Fitting an antibody to an anti-sigma-factor antagonist

An antibody at this site has to cover greasy helical surface while accommodating the serines and acidic side chains beside it. Burying hydrocarbon is generally favorable, but a polar group stripped of its water needs a new partner. The surface belongs to an anti-sigma-factor antagonist protein from Gammaproteobacteria, and the binder is an antibody Fv.

Target sequence: MGVKTQVNDGVVNIYIKGNFDISCYDDFNRTLNEHLDSASKFVIDLSETTYMDSSALGMLLLLREKTGGNPAKIEFTNVTPEVMNILKVAKFDQLFTIV

Starting design: VH: QVQLVQSGAEVKKPGSSVKVSCKASGGSIKWHSISWVRQAPGQGLEYLGEVVPIIDFANYNKKFKGRVTITADKSTSTAYMELSSLRSEDTAVYYCARLRVFSDDTDGGRAYWGQGTMVTVSS VL: DVVMTQSPLSLPVTLGQPASISCRSSQSLQLYNGDSRLNWFQQRPGQSPRRLIYKASNRASGVPDRFSGSGSGTDFTLKISRVEAEDVGVYYCMQDFGLIFTFGQGTKLEIK

Folding the sequences together gives this model.
């Protein structure tokens, strides 16, 4: 399924399965809008993410903007080697917490 | 079917800027990536960058850092590429194209290219 | 940046005979799910390019079945089973694995 959301104690966990690209936009944007005011943190779980493209990077920058540029508000977990390389090439390891 | 129609040829002096437009007909650019690729006379293809209009995001080839700006206007289904500080080696045909294949692709892997815009930089 | 290297750069072929073009990337283009992010484009004289192959082996819609792609990881091949006069042009591989797309140098196919 593309994007799944689970909220636990104010932490919004977003699971992205398969390719992270613009096809995820509607679900990703809806999740942001539904939880932005109440979330203590967004955790992006990439364990089942096989690839992400530049449009996905754009969506992550949108999330960062909407959370006020606070790196404590956004965390990436379970990043595969292929996705980690993309994040590092884009310098996202300087903008986000990657666990 | 989607057609990408580009603005006409340009002759520019060194140090000036050029802005090339790319208008989509038969479909919207809103949900797609619009890439820009150039081809110098007798040479191969070189990627400049892209814009993804729905998220207002542009991605650039670092070779052109600071000289290229790629934008889009969703309401007119038009993308733009502006190249500044032009040099003679920027003489090329500039193409816009829908190249990136997303997970929800319904075009059977087809790419869509504009007709190209010749930009000539000469004194 | 991912460097794409094509061979040969010039390919004279007899009409009706097969043709084969090689493309090598400086790093693996293979995703975790096994797909390779490699494309082939054809540019006929005086025309804009068109995509022939995506994901290394998938023929784009409307492309004749005499065109086929193969390979994975770093080594890829475009084959034309029987070259026709309309196949004259320059063929480019392109990787869409990275954030910045890069092309091979091109292979000029000519009828001898």
């Amino acid at each position: 399924m593309g994007v799944k959301t689970q909220v636990n104690d104010g932490v919004v966990n977003i699971y992205i399965k398969g390719n992270f690209d613009i096809s995820c936009y509607d679900d990703f944007n809806r999740t942001l809008n539904e939880h932005l005011d109440s979330a203590s943190k967004f955790v992006i779980d990439l364990s089942e993410t096989t690839y992400m493209d530049s449009s996905a990077l754009g969506m992550l920058l949108l999330l960062r903007e909407k959370t006020g540029g606070n790196p404590a508000k956004i965390e990436f977990t379970n990043v595969t080697p292929e996705v980690m390389n993309i994040l590092k090439v884009a310098k996202f390891d300087q903008l986000f917490t990657i666990v | 079917q989607v057609q990408l129609v580009q603005s006409g040829a340009e002759v520019k002096k060194p140090g000036s800027s050029v802005k090339v437009s790319c208008k989509a007909s038969g479909g919207s650019i809103k949900w797609h990536s619009i890439s820009w690729v150039r081809q110098a006379p007798g040479q191969g293809l070189e990627y400049l960058g892209e814009v993804v209009p729905i998220i207002d995001f542009a991605n650039y080839n670092k070779k052109f850092k600071g000289r290229v700006t790629i934008t889009a206007d969703k309401s007119t289904s038009t993308a733009y590429m502006e190249l500044s500080s032009l040099r003679s080696e920027d003489t090329a045909v500039y193409y816009c194209a829908r190249l990136r294949v997303f997970s929800d692709d319904t075009d059977g892997g087809r790419a869509y290219w504009g007709q190209g815009t010749m930009v000539t930089v000469s004194s | 940046d991912v460097v794409m290297t094509q061979s040969p750069l010039s390919l004279p072929v007899t009409l009706g005979q097969p043709a084969s073009i090689s493309c090598r990337s400086s790093q693996s283009l293979q995703l975790y799910n096994g797909d390779s992010r490699l494309n082939w484009f054809q540019q006929r004289p005086g025309q804009s390019p068109r995509r022939l192959i995506y994901k290394a082996s998938n023929r784009a819609s409307g492309v004749p079945d005499r065109f086929s792609g193969s390979g994975s990881g770093t080594d890829f091949t475009l084959k034309i089973s029987r070259v026709e006069a309309e196949d004259v042009g320059v063929y480019y591989c392109m990787q869409d694995f990275g954030l910045i797309f890069t092309f091979g140098q091109g292979t000029k196919l000519e009828i001898k």

Numbering is sequential along each chain, with binder residues labeled heavy or light. All structures and outcomes here are computed predictions, not measurements.

The first variant changes L to H at light position 99, and set against the starting design, its predicted binding is weaker. Leucine rests against target L57 and A90, whereas histidine yields no reliable pose. A polar ring probably suits this hydrocarbon patch poorly, and leucine stays.

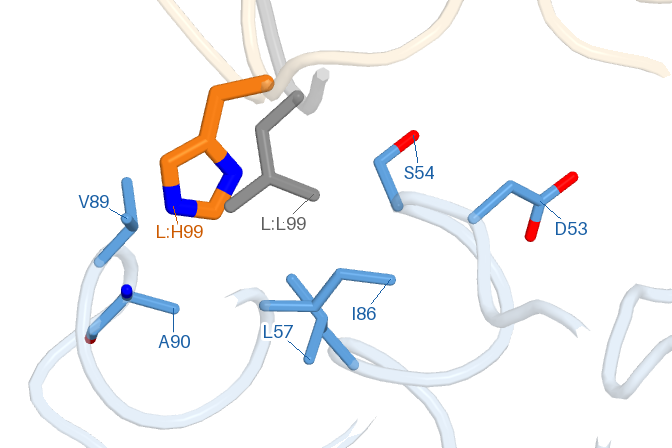
L to H at light position 99, with the old side chain gray, the new one orange, and target residues including L57, I86, V89 and A90 blue. In every panel, a dashed line is a polar contact in that particular model; a bond that most other predictions lack is treated as absent in the text.

With F to G at heavy position 57, the interface is predicted to bind worse. Phenylalanine covers target S54, G58 and L61, and the glycine variant cannot be placed with confidence. Removing the side chain presumably leaves that stretch of helix uncovered.

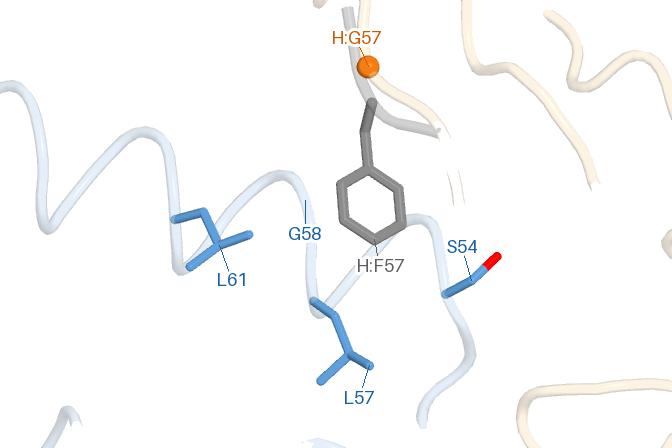
F to G at heavy position 57, overlaid on the earlier design's pose, with target S54, L57, G58 and L61.

The variant with I to F at heavy position 55 behaves as a far better binder in the predictions. Phenylalanine keeps isoleucine's contacts with target Y25, S55, G58 and M59 and also reaches I22. Glycine leaves a hollow on a helix, and the broad ring plausibly fills the space around target G58 more fully.

The neighbors adjust too: heavy W31, V52 and F57 gain contacts with target I22, S54 and L57, respectively. Heavy I54 lets go of target I22 and Y25, and heavy R100 loses its salt bridge to target D53. Despite those losses, this becomes the best design so far.

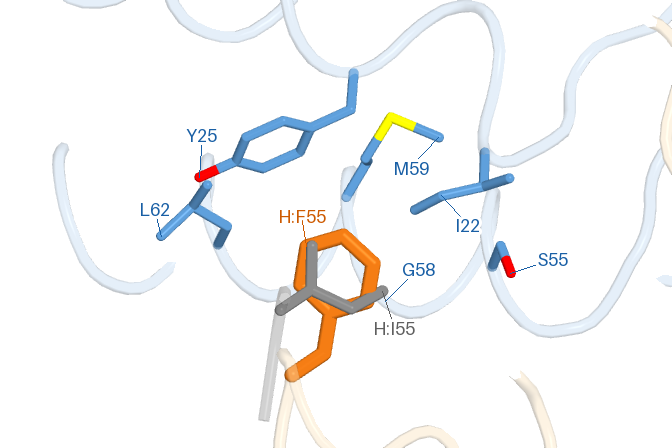
I to F at heavy position 55, among target I22, Y25, S55, G58 and M59.

When W to Y at heavy position 31 is compared with the best design so far, predicted binding is about the same. Either ring lies against target I22 and Y25, which suggests that either supplies enough aromatic surface. Tryptophan is retained.

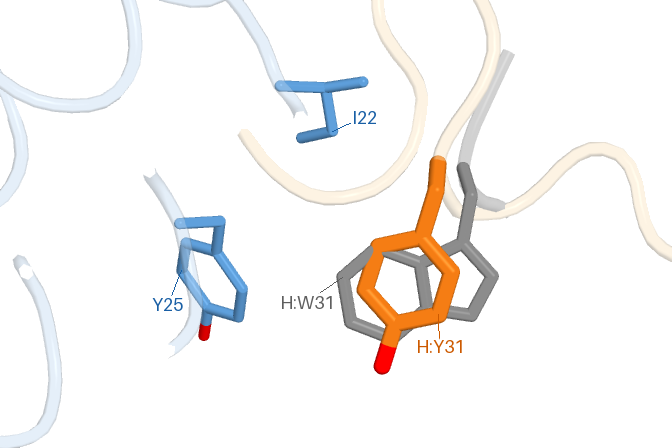
W to Y at heavy position 31, beside target I22 and Y25.

For Y to S at light position 32, the modeled interface binds better. Tyrosine presses against target T50 and T80, while serine only grazes T50 and E82. A small hydroxyl-bearing side chain may sit more easily on this polar edge, though the contacts alone do not explain the gain. Serine is carried forward.

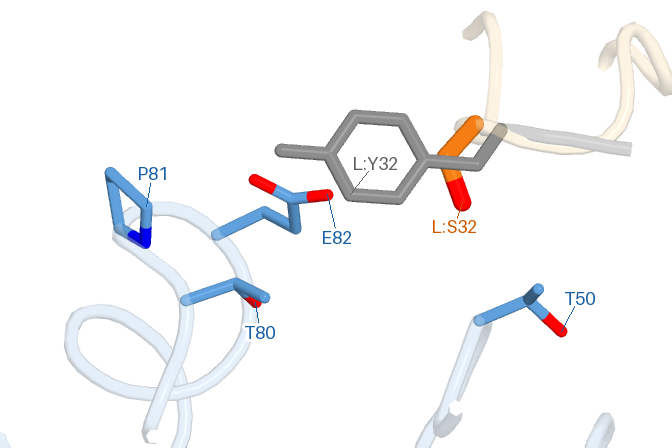
Y to S at light position 32, near target T50, T80, P81 and E82.

Changing F to Y at heavy position 55 gives a far poorer predicted binder. Tyrosine still meets target Y25, G58 and M59 and picks up L62, but loses I22 and S55. The only addition is a hydroxyl, which may be costly to bury or may push the ring out of its seat.

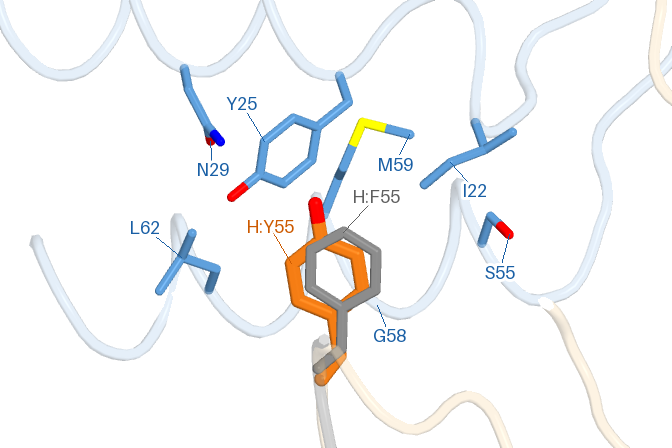
F to Y at heavy position 55, with target I22, Y25, S55, G58, M59 and L62.

The variant with F to N at heavy position 55 falls below the best design so far in computed binding. Asparagine hydrogen bonds to the backbone of target S55 and touches G58, but gives up I22, Y25 and M59. The new bond apparently cannot repay the lost nonpolar packing, and phenylalanine stays.

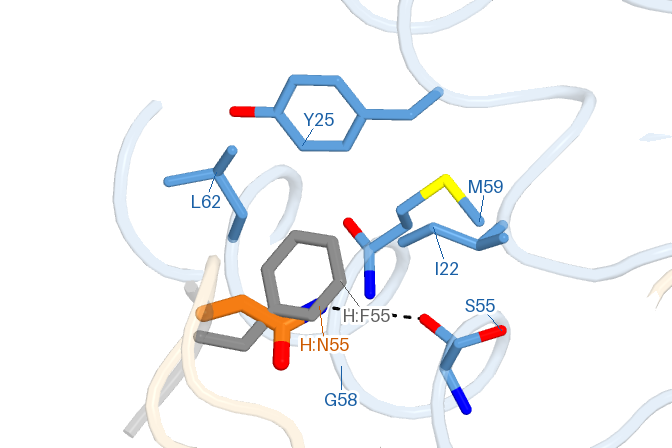
F to N at heavy position 55, with target I22, Y25, S55, G58 and M59.

With T to S at heavy position 106, the interface is expected to bind much as before. Neither residue makes lasting contact with the target, so the missing methyl group probably matters little. Threonine is kept.

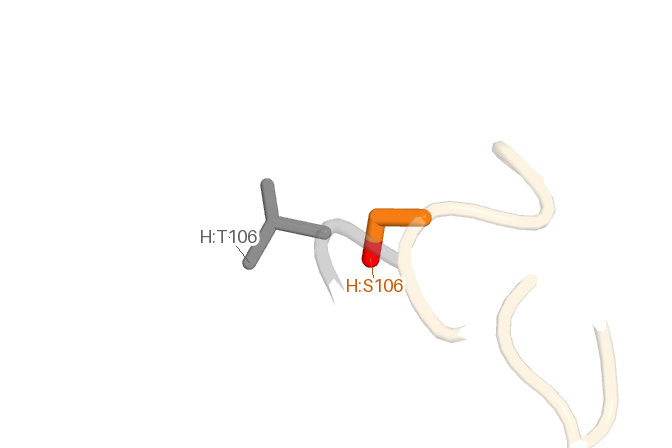
T to S at heavy position 106, with no target residue close enough to draw.

The variant with F to P at heavy position 102 is modeled as an improved binder. Phenylalanine touches target D21 and I22, while proline touches only I22. One reading is that a bulky ring is unhelpful beside the charged target D21. Proline joins heavy F55 and light S32 in the best design so far.

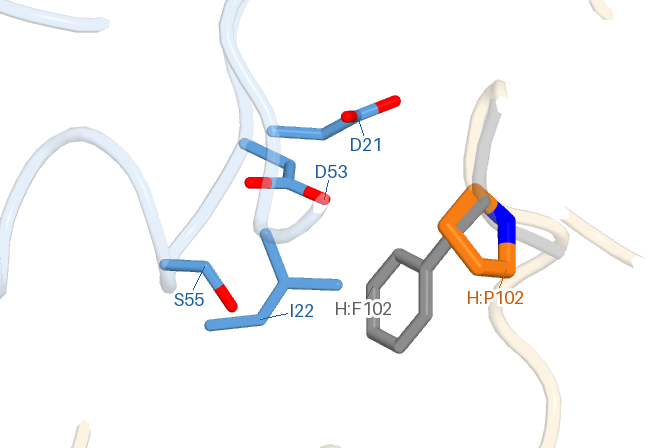
F to P at heavy position 102, near target D21, I22, D53 and S55.

Set against that design, S to D at heavy position 103 shows no clear difference in predicted binding. Serine hydrogen bonds to target N19 and D21, and its backbone also bonds to D21. Aspartate keeps the bond to target N19 and the backbone bond, but brings a like charge close to D21. This seems tolerated, though it is not adopted.

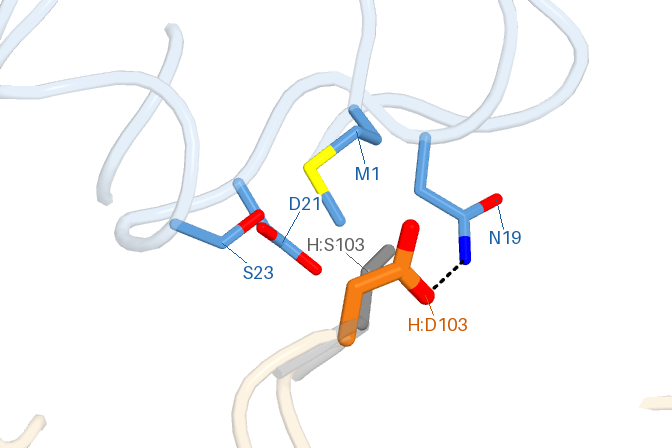
S to D at heavy position 103, near target N19, D21 and S23.

For P to A at heavy position 102, the computed interface binds about equally well. Alanine only brushes target D21 and I22, where proline sits against I22. The earlier gain therefore probably owes more to shedding phenylalanine's bulk than to proline's rigidity. Proline remains.

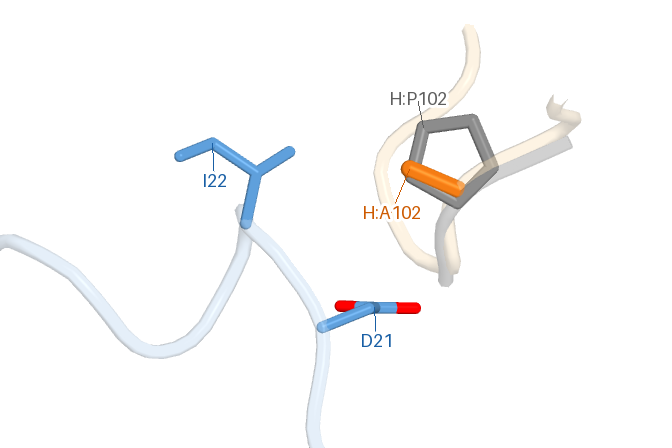
P to A at heavy position 102, beside target D21 and I22.

Substituting S to K at heavy position 103 gives a predicted binder equivalent to the best design so far. Lysine trades serine's side-chain hydrogen bonds for packing against target N19, while the backbone bond to D21 persists. Its positive charge forms no salt bridge with the nearby acid, and serine stays.

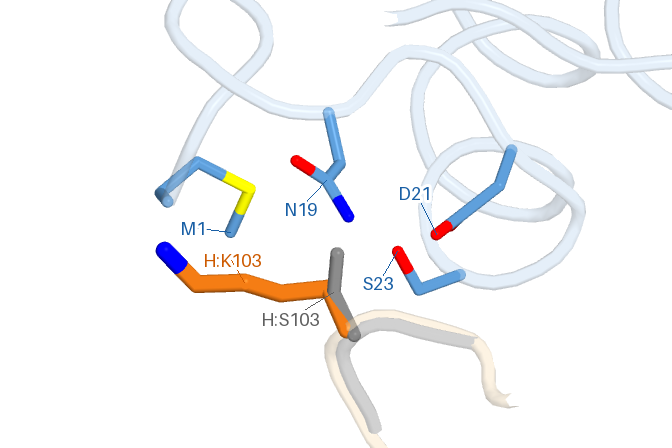
S to K at heavy position 103, near target N19, D21 and S23.

When L to Y at light position 31 is weighed against the best design so far, its predicted binding is inferior. Leucine leans on target Y51, and tyrosine extends this contact to T50 and E82. Light R37 gains a hydrogen bond to target Y51, but light D96 loses its backbone bond to that residue. The larger ring may disturb an arrangement that already fits, and leucine is kept.

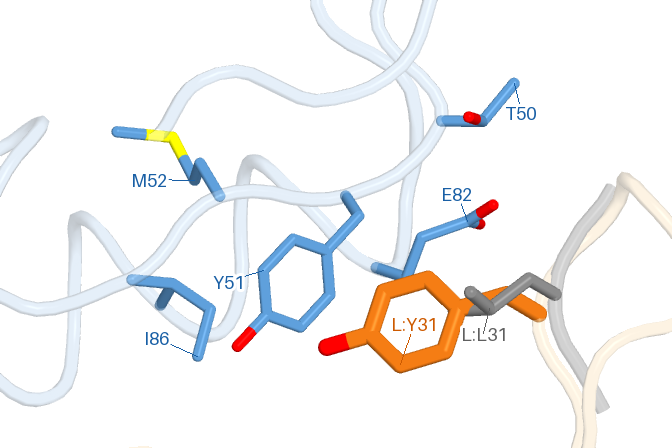
L to Y at light position 31, with target T50, Y51 and E82.

With S to R at heavy position 103, the interface is predicted to bind about the same. Arginine gives up serine's side-chain bonds, lies against target N19, and makes backbone bonds to D21 and S23. Heavy D104 also gains hydrogen bonds to target S23. These exchanges bring no clear benefit, so serine is retained.

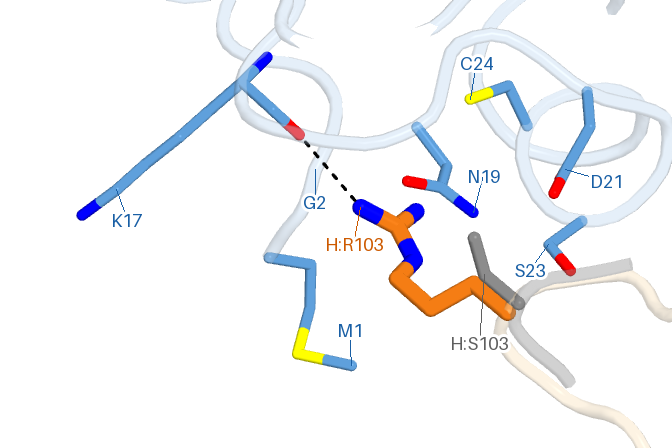
S to R at heavy position 103, with target K17, N19, D21 and S23.

The variant with D to S at heavy position 104 behaves as an equivalent binder in the predictions. Both residues rest against target S23, suggesting that this contact does not need a negative charge. Aspartate stays.

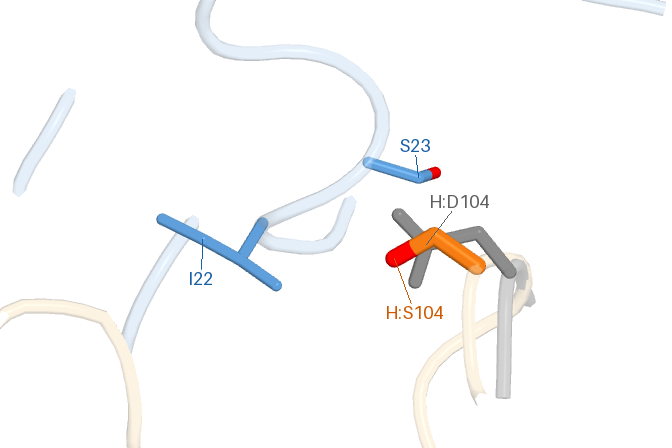
D to S at heavy position 104, beside target I22 and S23.

The best design overall combines I to F at heavy position 55, Y to S at light position 32, and F to P at heavy position 102. Its interface is modeled with confidence, and its predicted binding is far better than that of the starting design.

Final design: VH: QVQLVQSGAEVKKPGSSVKVSCKASGGSIKWHSISWVRQAPGQGLEYLGEVVPIFDFANYNKKFKGRVTITADKSTSTAYMELSSLRSEDTAVYYCARLRVPSDDTDGGRAYWGQGTMVTVSS VL: DVVMTQSPLSLPVTLGQPASISCRSSQSLQLSNGDSRLNWFQQRPGQSPRRLIYKASNRASGVPDRFSGSGSGTDFTLKISRVEAEDVGVYYCMQDFGLIFTFGQGTKLEIK

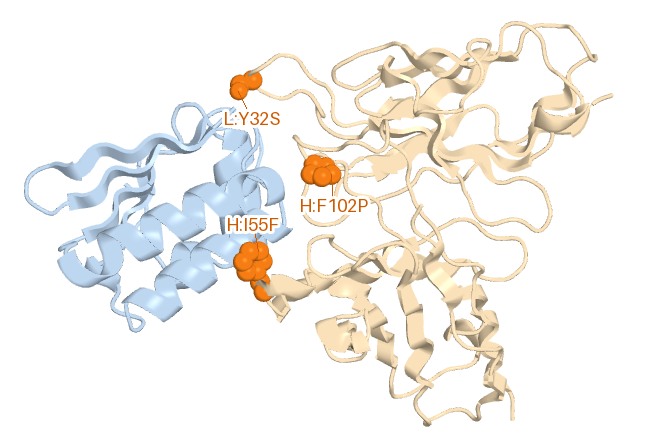
The whole final complex, with the target pale blue, the binder pale orange, and side chains that differ from the start as orange spheres.

Above all, the predictions favor well-fitted nonpolar side chains over the target's helices. Heavy position 55 does best with phenylalanine, which spans target I22, Y25, S55, G58 and M59. Isoleucine, asparagine and even the closely related tyrosine all fall short. Heavy F57 and light L99 extend the cover toward target L61 and A90, and glycine at the former or histidine at the latter is disfavored. Heavy position 31 accepts tryptophan or tyrosine.

At the polar margins, the predictions favor less bulk. That means proline or alanine at heavy position 102, leucine at light position 31 against target Y51, and serine at light position 32, which hydrogen bonds to target E82 in the final model. The aromatic alternatives at these positions are best avoided, even where they touch more of the target.

Heavy E50 and R100 supply hydrogen bonds to target S54, though no variant tests their worth. Heavy positions 104 and 106 tolerate serine, and heavy position 103 accepts either charge, probably because its backbone bond to target D21 survives each substitution. Changing charge along this loop offers no predicted advantage, so the priority is to match side-chain size and polarity to each patch of the target.